# An antibody Fv against the carrier domain of dmxL2

The target was the carrier domain of the highly reducing polyketide synthase dmxL2 from Cryptosporiopsis sp.

Target sequence: EASDSVLEALVRQVAKMFQTPPSEIDTSRFLHSYGIDSLVAIEIVNWVMREAKSTMTVFDVLAGVPMTTFCNRIAAKS

The site combined helices with their neighbouring loops, and the binder was an antibody Fv with a heavy chain (HC) and a light chain (LC).

Starting design: VH: EVQLVESGGGLVQPGGSLRLSCAASGFTVDDYIMSWVRQAPGKGPEWVANIFPGSDLTHYVDSVKGRFTISRDNAKNSLYLQMNSLRAEDTAVYYCARLENDSGTRFYWGQGTLVTVSS VL: DIQMTQSPSSLSASVGDRVTVTCRASEFIYDHLNWYQQKPGKAPKVLIYAADNLESGVPSRFSGSGSGTDFTLTISSLQPEDFATYYCQQYKDLPVTFGQGTKLEIK

Folding the sequences together gives this model.
């Protein structure tokens, strides 16, 4: 599905931002559990706009939902 | 039924301290971005602070940094605002608020508690 | 910080009138704009979210429009309970900011 494609891309981006192998990213965890602050959240928002044409906000990134849920929201707003 | 009930407001001298409390019911505070928003007499609301779900991440408006501390007690399902070094410009009604996180980032507000900072 | 400028600051109108109030953002905010109603002694209450979506339980005489920097709240036929102050609020960036309000008074 479109959300699965978005999830794969997000995992690679998060892994890159935190210099961590993608295989170590647990998609059932909250985005902010990887130490995402407001500056990194803005970077994710910008990346989402560029790659998925989705107008997410910092509040969506920091909402405390699993990465899978976040990606479903991205896909719904594309 | 979702309810947010603020308490702890009152009259305090400049330089003094107050601790505001917010008792939440009908939802779990750690599942939502929780906020304090204030409104000075005759003015529009001003966001003060957020605490983010599942973490100790907090964010403050510049005018209160170093003076105010937002905190959460998950066992009591409650939100707090510790206000130190109070100034006259901190005079406002303080609202506890829950941020909706499914569409639009909008506030659902409590009834508010009045803080007056005056000599 | 994104500044939100509302106009007019106050407005007098009669029951049954069509009322329009505006909100302008100092930078592009897409549709990331909410409208609130506040009655004296009460907390603000959400009317419209994401520029043009009616909050559940809000009467259909309220509507929102606009995107980018210019937004409008419209009340199609004013009722006695609509005399209040109206605020816009952006959520595109931190910090969240509100307009200064538009006070709607009975004529």
């Amino acid at each position: 599905e479109a959300s699965d494609s978005v999830l794969e891309a997000l995992v690679r981006q998060v892994a890159k931002m935190f210099q961590t192998p993608p295989s170590e990213i647990d998609t059932s965890r909250f985005l902010h559990s990887y130490g995402i602050d407001s500056l990194v959240a803005i970077e994710i928002v910008n990346w989402v706009m560029r790659e998925a044409k989705s107008t997410m906000t910092v509040f969506d990134v920091l909402a405390g939902v699993p990465m899978t849920t976040f990606c479903n929201r991205i896909a719904a707003k594309s | 039924e979702v309810q947010l009930v603020e308490s702890g407001g009152g009259l305090v001298q400049p330089g003094g301290s107050l601790r505001l409390s917010c008792a939440a019911s009908g939802f779990t505070v750690d599942d939502y971005i929780m906020s304090w928003v204030r409104q000075a007499p005759g003015k529009g609301p001003e966001w003060v602070a957020n605490i983010f779900p599942g973490s100790d991440l907090t964010h403050y408006v510049d005018s209160v940094k170093g003076r105010f501390t937002i905190s959460r007690d998950n066992a009591k399902n409650s939100l707090y605002l510790q206000m130190n070094s109070l100034r006259a410009e901190d005079t406002a009604v303080y609202y506890c608020a829950r941020l909706e996180n499914d569409s639009g980032t909008r506030f659902y507000w409590g009834q508010g508690t009045l803080v007056t900072v005056s000599s | 910080d994104i500044q939100m400028t509302q106009s007019p600051s106050s407005l007098s109108a009669s029951v049954g009138d069509r009322v329009t109030v505006t909100c302008r953002a100092s930078e592009f905010i897409y549709d990331h704009l909410n409208w609130y109603q506040q009655k004296p002694g009460k907390a603000p209450k959400v009317l419209i979210y994401a520029a043009d979506n009616l909050e559940s339980g809000v009467p259909s005489r309220f509507s929102g429009s606009g995107s980018g920097t210019d937004f409008t709240l419209t009340i199609s036929s004013l009722q006695p309970e609509d005399f209040a102050t109206y605020y816009c609020q952006q959520y595109k960036d931190l910090p969240v900011t509100f307009g200064q309000g538009t006070k709607l008074e009975i004529k």

Binder residues here carry HC or LC and are numbered sequentially along each chain; residues without a prefix belong to the target. The site centred on the hydrophobic Val58, Phe59, Leu62 and Ala63, with polar residues such as Ser38, Thr55, Thr57, Asp60, Arg73 and Lys77 around them. Every structure and every verdict on binding came from computation, not measurement.

## HC Ile33 and the polar margins

Round 1 changed HC isoleucine 33 to threonine and HC serine 55 to glutamate, a pair predicted to destabilize the complex. HC Ile33 had rested against Phe59 and Ala63, while HC Ser55 had only grazed the target's His32. The variant could not be placed reliably. A smaller, polar side chain may have suited the hydrophobic patch poorly, but the two effects could not be separated.

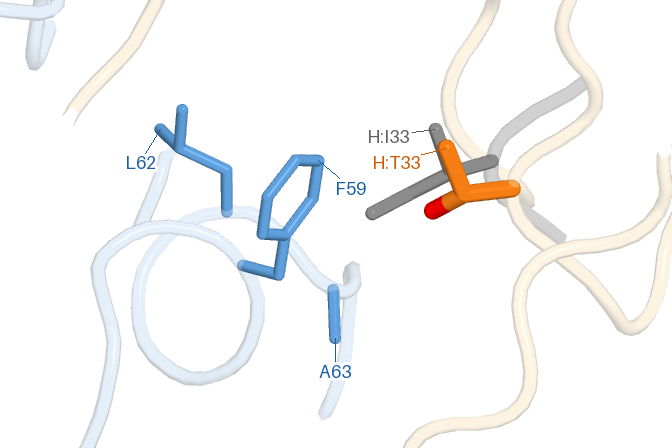
HC isoleucine 33 to threonine, with the old side chain gray, the new one orange, and target Phe59, Leu62 and Ala63 blue. In every panel, a dashed line is a polar contact in that particular model; the text counts only contacts that most of the models share.

Changing LC tyrosine 30 to lysine in round 2 was also predicted to be destabilizing. The tyrosine had lain against Thr55, and a flexible, charged chain was perhaps a poor substitute for its ring, although no dependable pose emerged.

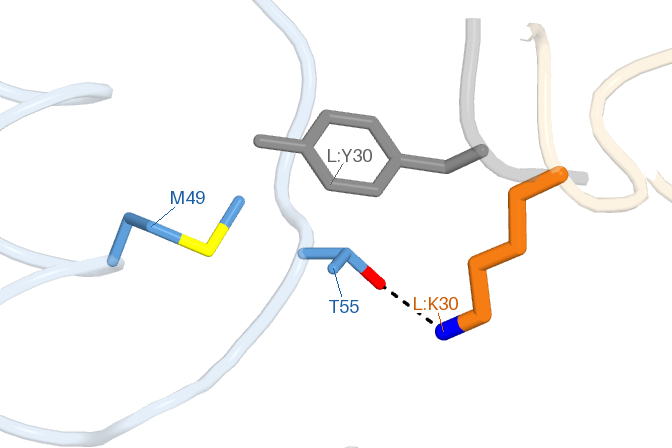
LC tyrosine 30 to lysine, beside target Met49 and Thr55.

In round 3, HC aspartate 102 to histidine lowered the predicted stability of the complex. The aspartate had been just within reach of Arg73, so losing its charge may have removed an attraction. The new geometry was uncertain, and the starting design remained the current lead.

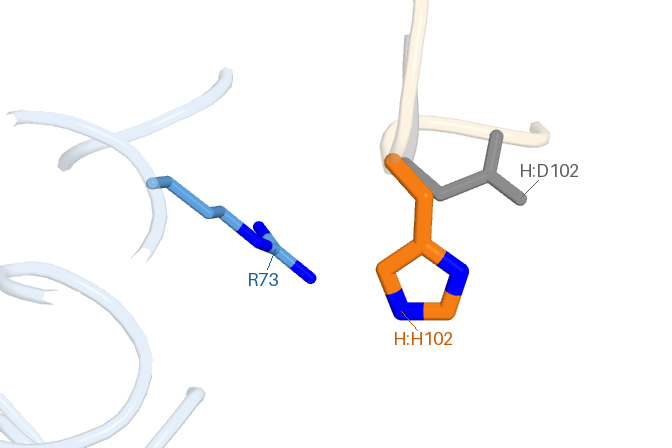
HC aspartate 102 to histidine, near target Arg73.

## The CDR3 loops

Round 4, HC phenylalanine 107 to methionine, was predicted to stabilize the complex and gave a new lead. Neither residue made a steady contact with the target, but elsewhere HC His59 gained a hydrogen bond to Ser38. The effect was presumably indirect, and the local contacts did not explain it.

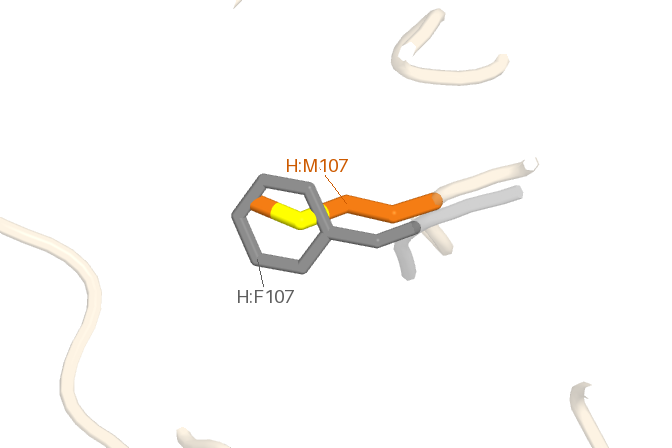
HC phenylalanine 107 to methionine, with no target residue close enough to draw.

LC leucine 94 to glutamate, in round 5, brought further predicted stabilization and was kept. The leucine had touched Val58 and Phe59. The glutamate retained Phe59, and later models of this lead showed it against Val58 too, while HC His59 stopped packing against Ser38. Glutamate's methylene groups may have supplied packing while its carboxylate suited a partly exposed edge, but no new contact accounted for the gain.

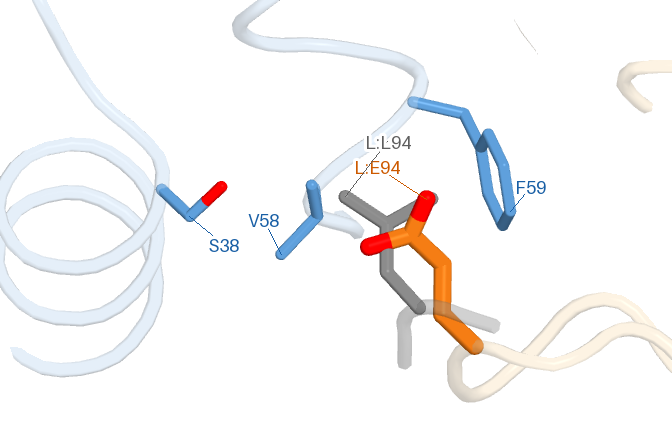
LC leucine 94 to glutamate, with target Ser38, Val58 and Phe59.

Round 6 converted HC asparagine 101 to valine, which was predicted to stabilize the complex and joined the current lead. The asparagine had touched Val65 and formed a backbone hydrogen bond with Arg73; valine instead sat against Phe59, Asp60 and Ala63. Next door, HC Asp102 gained packing and a salt bridge with Arg73, and HC Pro53 picked up contact with Ala63. A compact nonpolar side chain probably fitted the central patch and helped position the neighbouring acid.

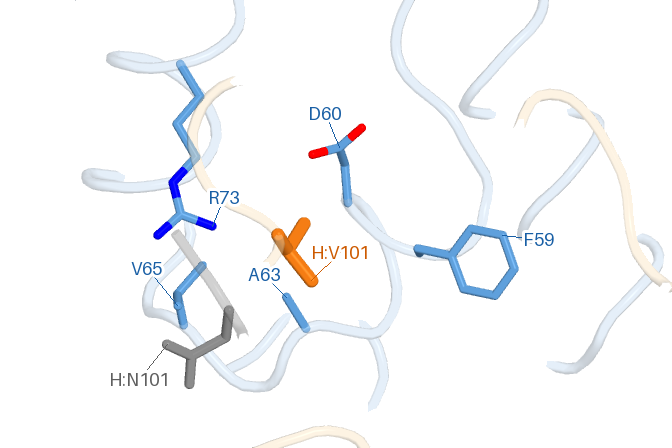
HC asparagine 101 to valine, among target Phe59, Asp60, Ala63, Val65 and Arg73.

Round 7 combined HC valine 101 to threonine with LC glutamate 94 to leucine, and the predicted destabilization was large. Threonine kept Phe59 and Ala63, lost Asp60 and hydrogen-bonded to Arg73, while HC Asp102 lost both its packing and its salt bridge there. The leucine touched Val58 and Phe59 as glutamate had, and LC Tyr91 regained a contact with Phe59 lost in round 6. The new hydroxyl may have competed for Arg73, though this round alone could not assign the blame.

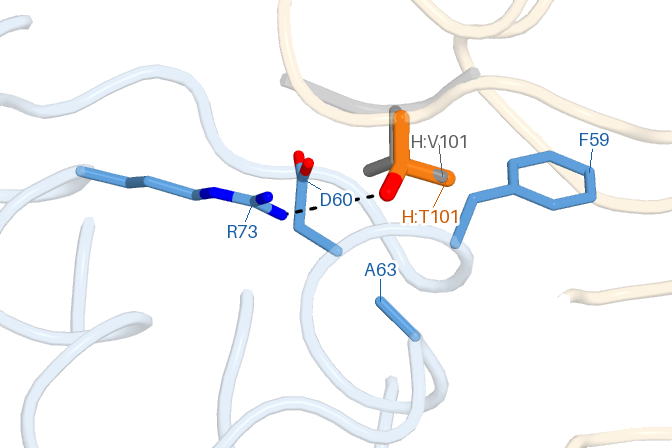
HC valine 101 to threonine, with target Phe59, Asp60, Ala63 and Arg73.

With LC lysine 92 to glutamate in round 8, the complex was predicted to be less stable. Both side chains merely brushed Thr57, and LC Tyr91 again gained Phe59, so the contacts left the cost of this charge reversal unexplained.

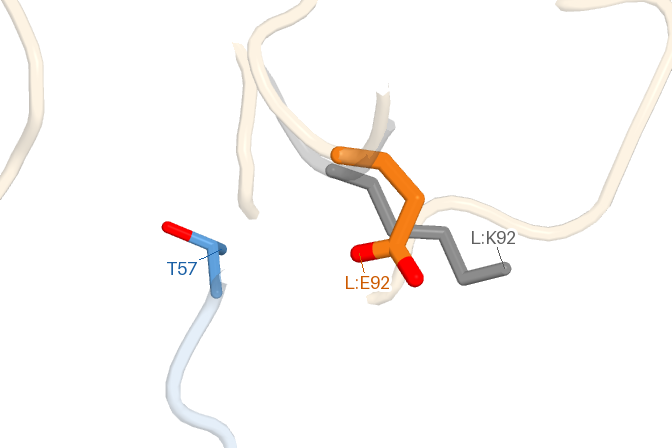
LC lysine 92 to glutamate, near target Thr57.

HC aspartate 102 to leucine, the replacement in round 9, was predicted to destabilize the complex strongly. Leucine packed against Asp60, Val65 and Arg73, with backbone hydrogen bonds to Asp60 and Arg73. However, the salt bridge disappeared, and HC Val101 lost Asp60. Together with the histidine result, this suggested that negative charge mattered more here than added contact.

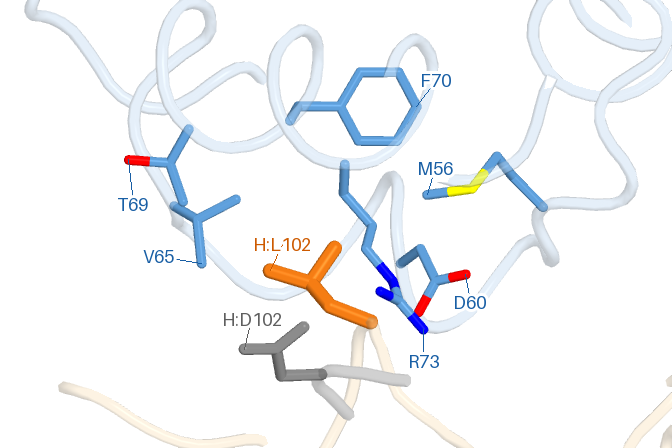
HC aspartate 102 to leucine, with target residues including Asp60, Val65 and Arg73.

Round 10 took LC glutamate 94 to leucine on its own, again with predicted destabilization. Contacts with Val58 and Phe59 persisted, but HC Asp102 no longer packed against Arg73. The result agreed with round 5, and because the loss was milder than in round 7, the threonine had probably added a cost of its own. The round 6 design stayed the current lead.

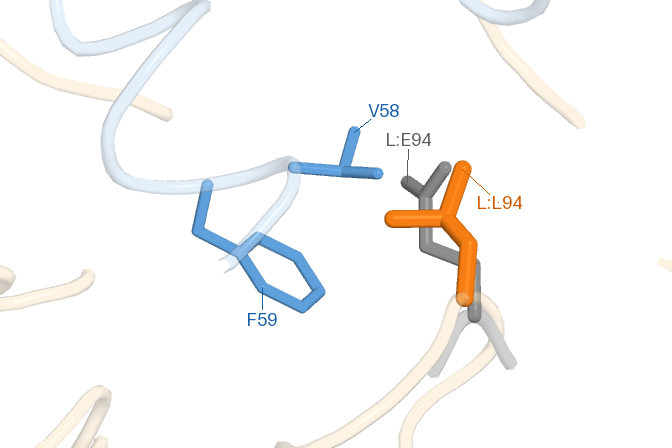
LC glutamate 94 to leucine, beside target Val58 and Phe59.

## Around Thr55, Thr57 and Phe59

A large predicted destabilization followed LC tyrosine 30 to leucine in round 11. Leucine still touched Thr55, but LC His32 lost its packing against that residue. Since neither lysine nor leucine had matched tyrosine, its broad ring may have helped support this part of the interface.

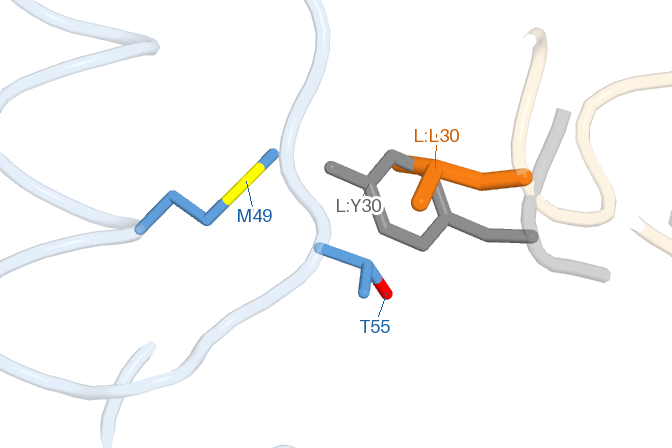
LC tyrosine 30 to leucine, with target Met49 and Thr55.

Round 12 changed HC isoleucine 33 to phenylalanine and was predicted to destabilize the complex severely. No trustworthy pose was obtained, but the ring may have been too bulky for the space that isoleucine filled against Phe59 and Ala63.

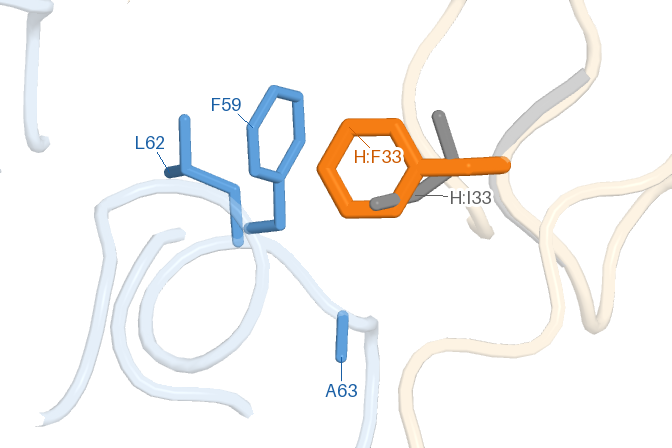
HC isoleucine 33 to phenylalanine, laid onto the earlier design's pose, with target Phe59, Leu62 and Ala63.

In round 13, HC threonine 105 to serine and LC histidine 32 to glutamine together sharply reduced predicted stability. The threonine had pressed against Phe59, whereas serine, lacking its methyl group, only skimmed Thr57 and Phe59. Glutamine preserved the histidine's hydrogen bond to the Thr55 backbone but lost its packing against Thr55 and Thr57. Either loss of packing, or both, could have been responsible.

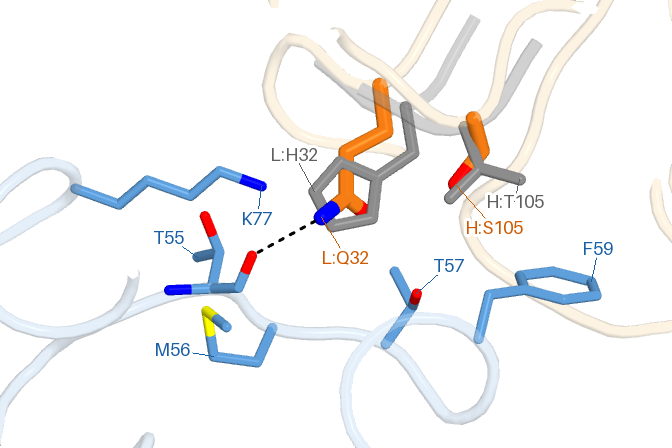
LC histidine 32 to glutamine and HC threonine 105 to serine, with target residues including Thr55, Thr57 and Phe59.

Round 14 paired LC aspartate 93 to serine with LC proline 95 to aspartate; this was predicted to stabilize the complex, and both entered the current lead. Neither original residue had steadily touched the target, and of the new ones only the serine grazed Phe59. Between them, LC Glu94 left Phe59 and hydrogen-bonded to Ser38, which lost its bond to HC His59, while LC Tyr91 regained Phe59. The loop may have settled differently, but neither replacement could be credited alone.

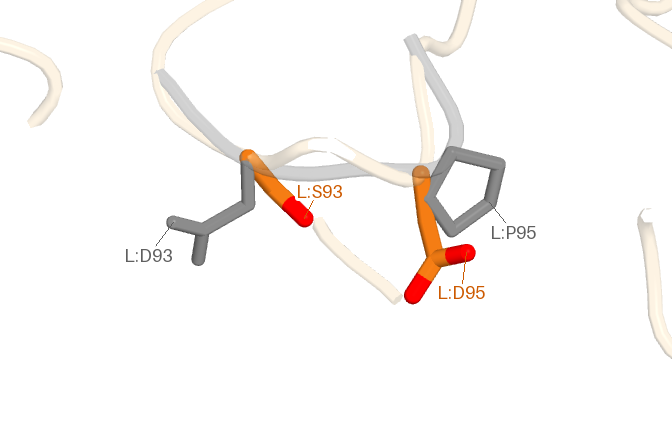
LC aspartate 93 to serine and LC proline 95 to aspartate, with no target residue close enough to draw.

LC histidine 32 to tyrosine, in round 15, was predicted to be strongly destabilizing and was discarded. Tyrosine kept the packing against Thr55 and Thr57, but its hydrogen bond went to the backbone of Met56 instead of Thr55. LC Tyr30 gained Met49, and HC Asp102 lost packing against Arg73. The longer side chain may have shifted the fit; of the residues tried here, only histidine offered both the packing and the bond to Thr55.

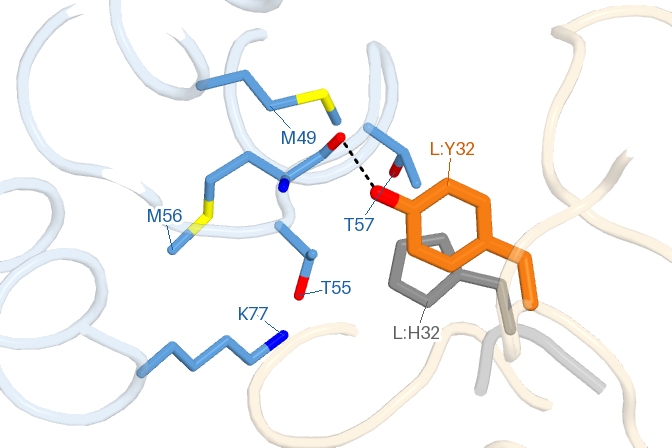
LC histidine 32 to tyrosine, with target Met49, Thr55, Met56, Thr57 and Lys77.

## The whole interface

The best design came from round 14 and was predicted to form a far more stable complex than the starting design. It carried HC Val101, HC Met107, LC Ser93, LC Glu94 and LC Asp95.

Final design: VH: EVQLVESGGGLVQPGGSLRLSCAASGFTVDDYIMSWVRQAPGKGPEWVANIFPGSDLTHYVDSVKGRFTISRDNAKNSLYLQMNSLRAEDTAVYYCARLEVDSGTRMYWGQGTLVTVSS VL: DIQMTQSPSSLSASVGDRVTVTCRASEFIYDHLNWYQQKPGKAPKVLIYAADNLESGVPSRFSGSGSGTDFTLTISSLQPEDFATYYCQQYKSEDVTFGQGTKLEIK

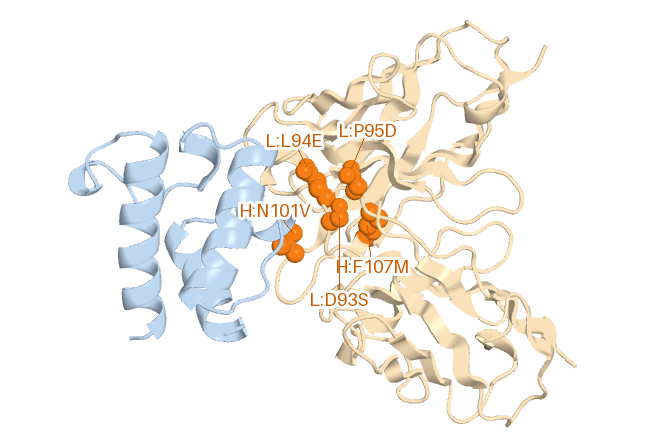
The final complex, with the target pale blue, the binder pale orange and side chains that differ from the start as orange spheres.

The predictions favored a close, largely nonpolar enclosure of Phe59, built from HC Ile33, HC Leu99, HC Val101, HC Thr105, LC Tyr91 and LC Val96. Beside it, the untested HC Phe52 and HC Leu57 covered Leu62, and HC Pro53 covered Ala63 and Gly64. At the margins, the preferred residues were acids, with HC Asp102 facing Arg73 and LC Glu94 reaching Ser38; the untested LC Asp31 also paired with Lys77. Thr55 was best served by the rings of LC Tyr30 and LC His32. With little or no direct contact, HC Met107 and the combination of LC Ser93 and LC Asp95 were favored too.

The predictions argued against a bulky ring at HC position 33, removing the acid at HC 102 or LC 94, reversing the charge at LC 92, and exchanging the rings at LC 30 and LC 32. Less certainly, because they came only in pairs, threonine at HC 33 or HC 101 and serine at HC 105 were also disfavored. Overall, the models preferred snug packing at the centre and well-matched polar partners around it over simply adding contacts.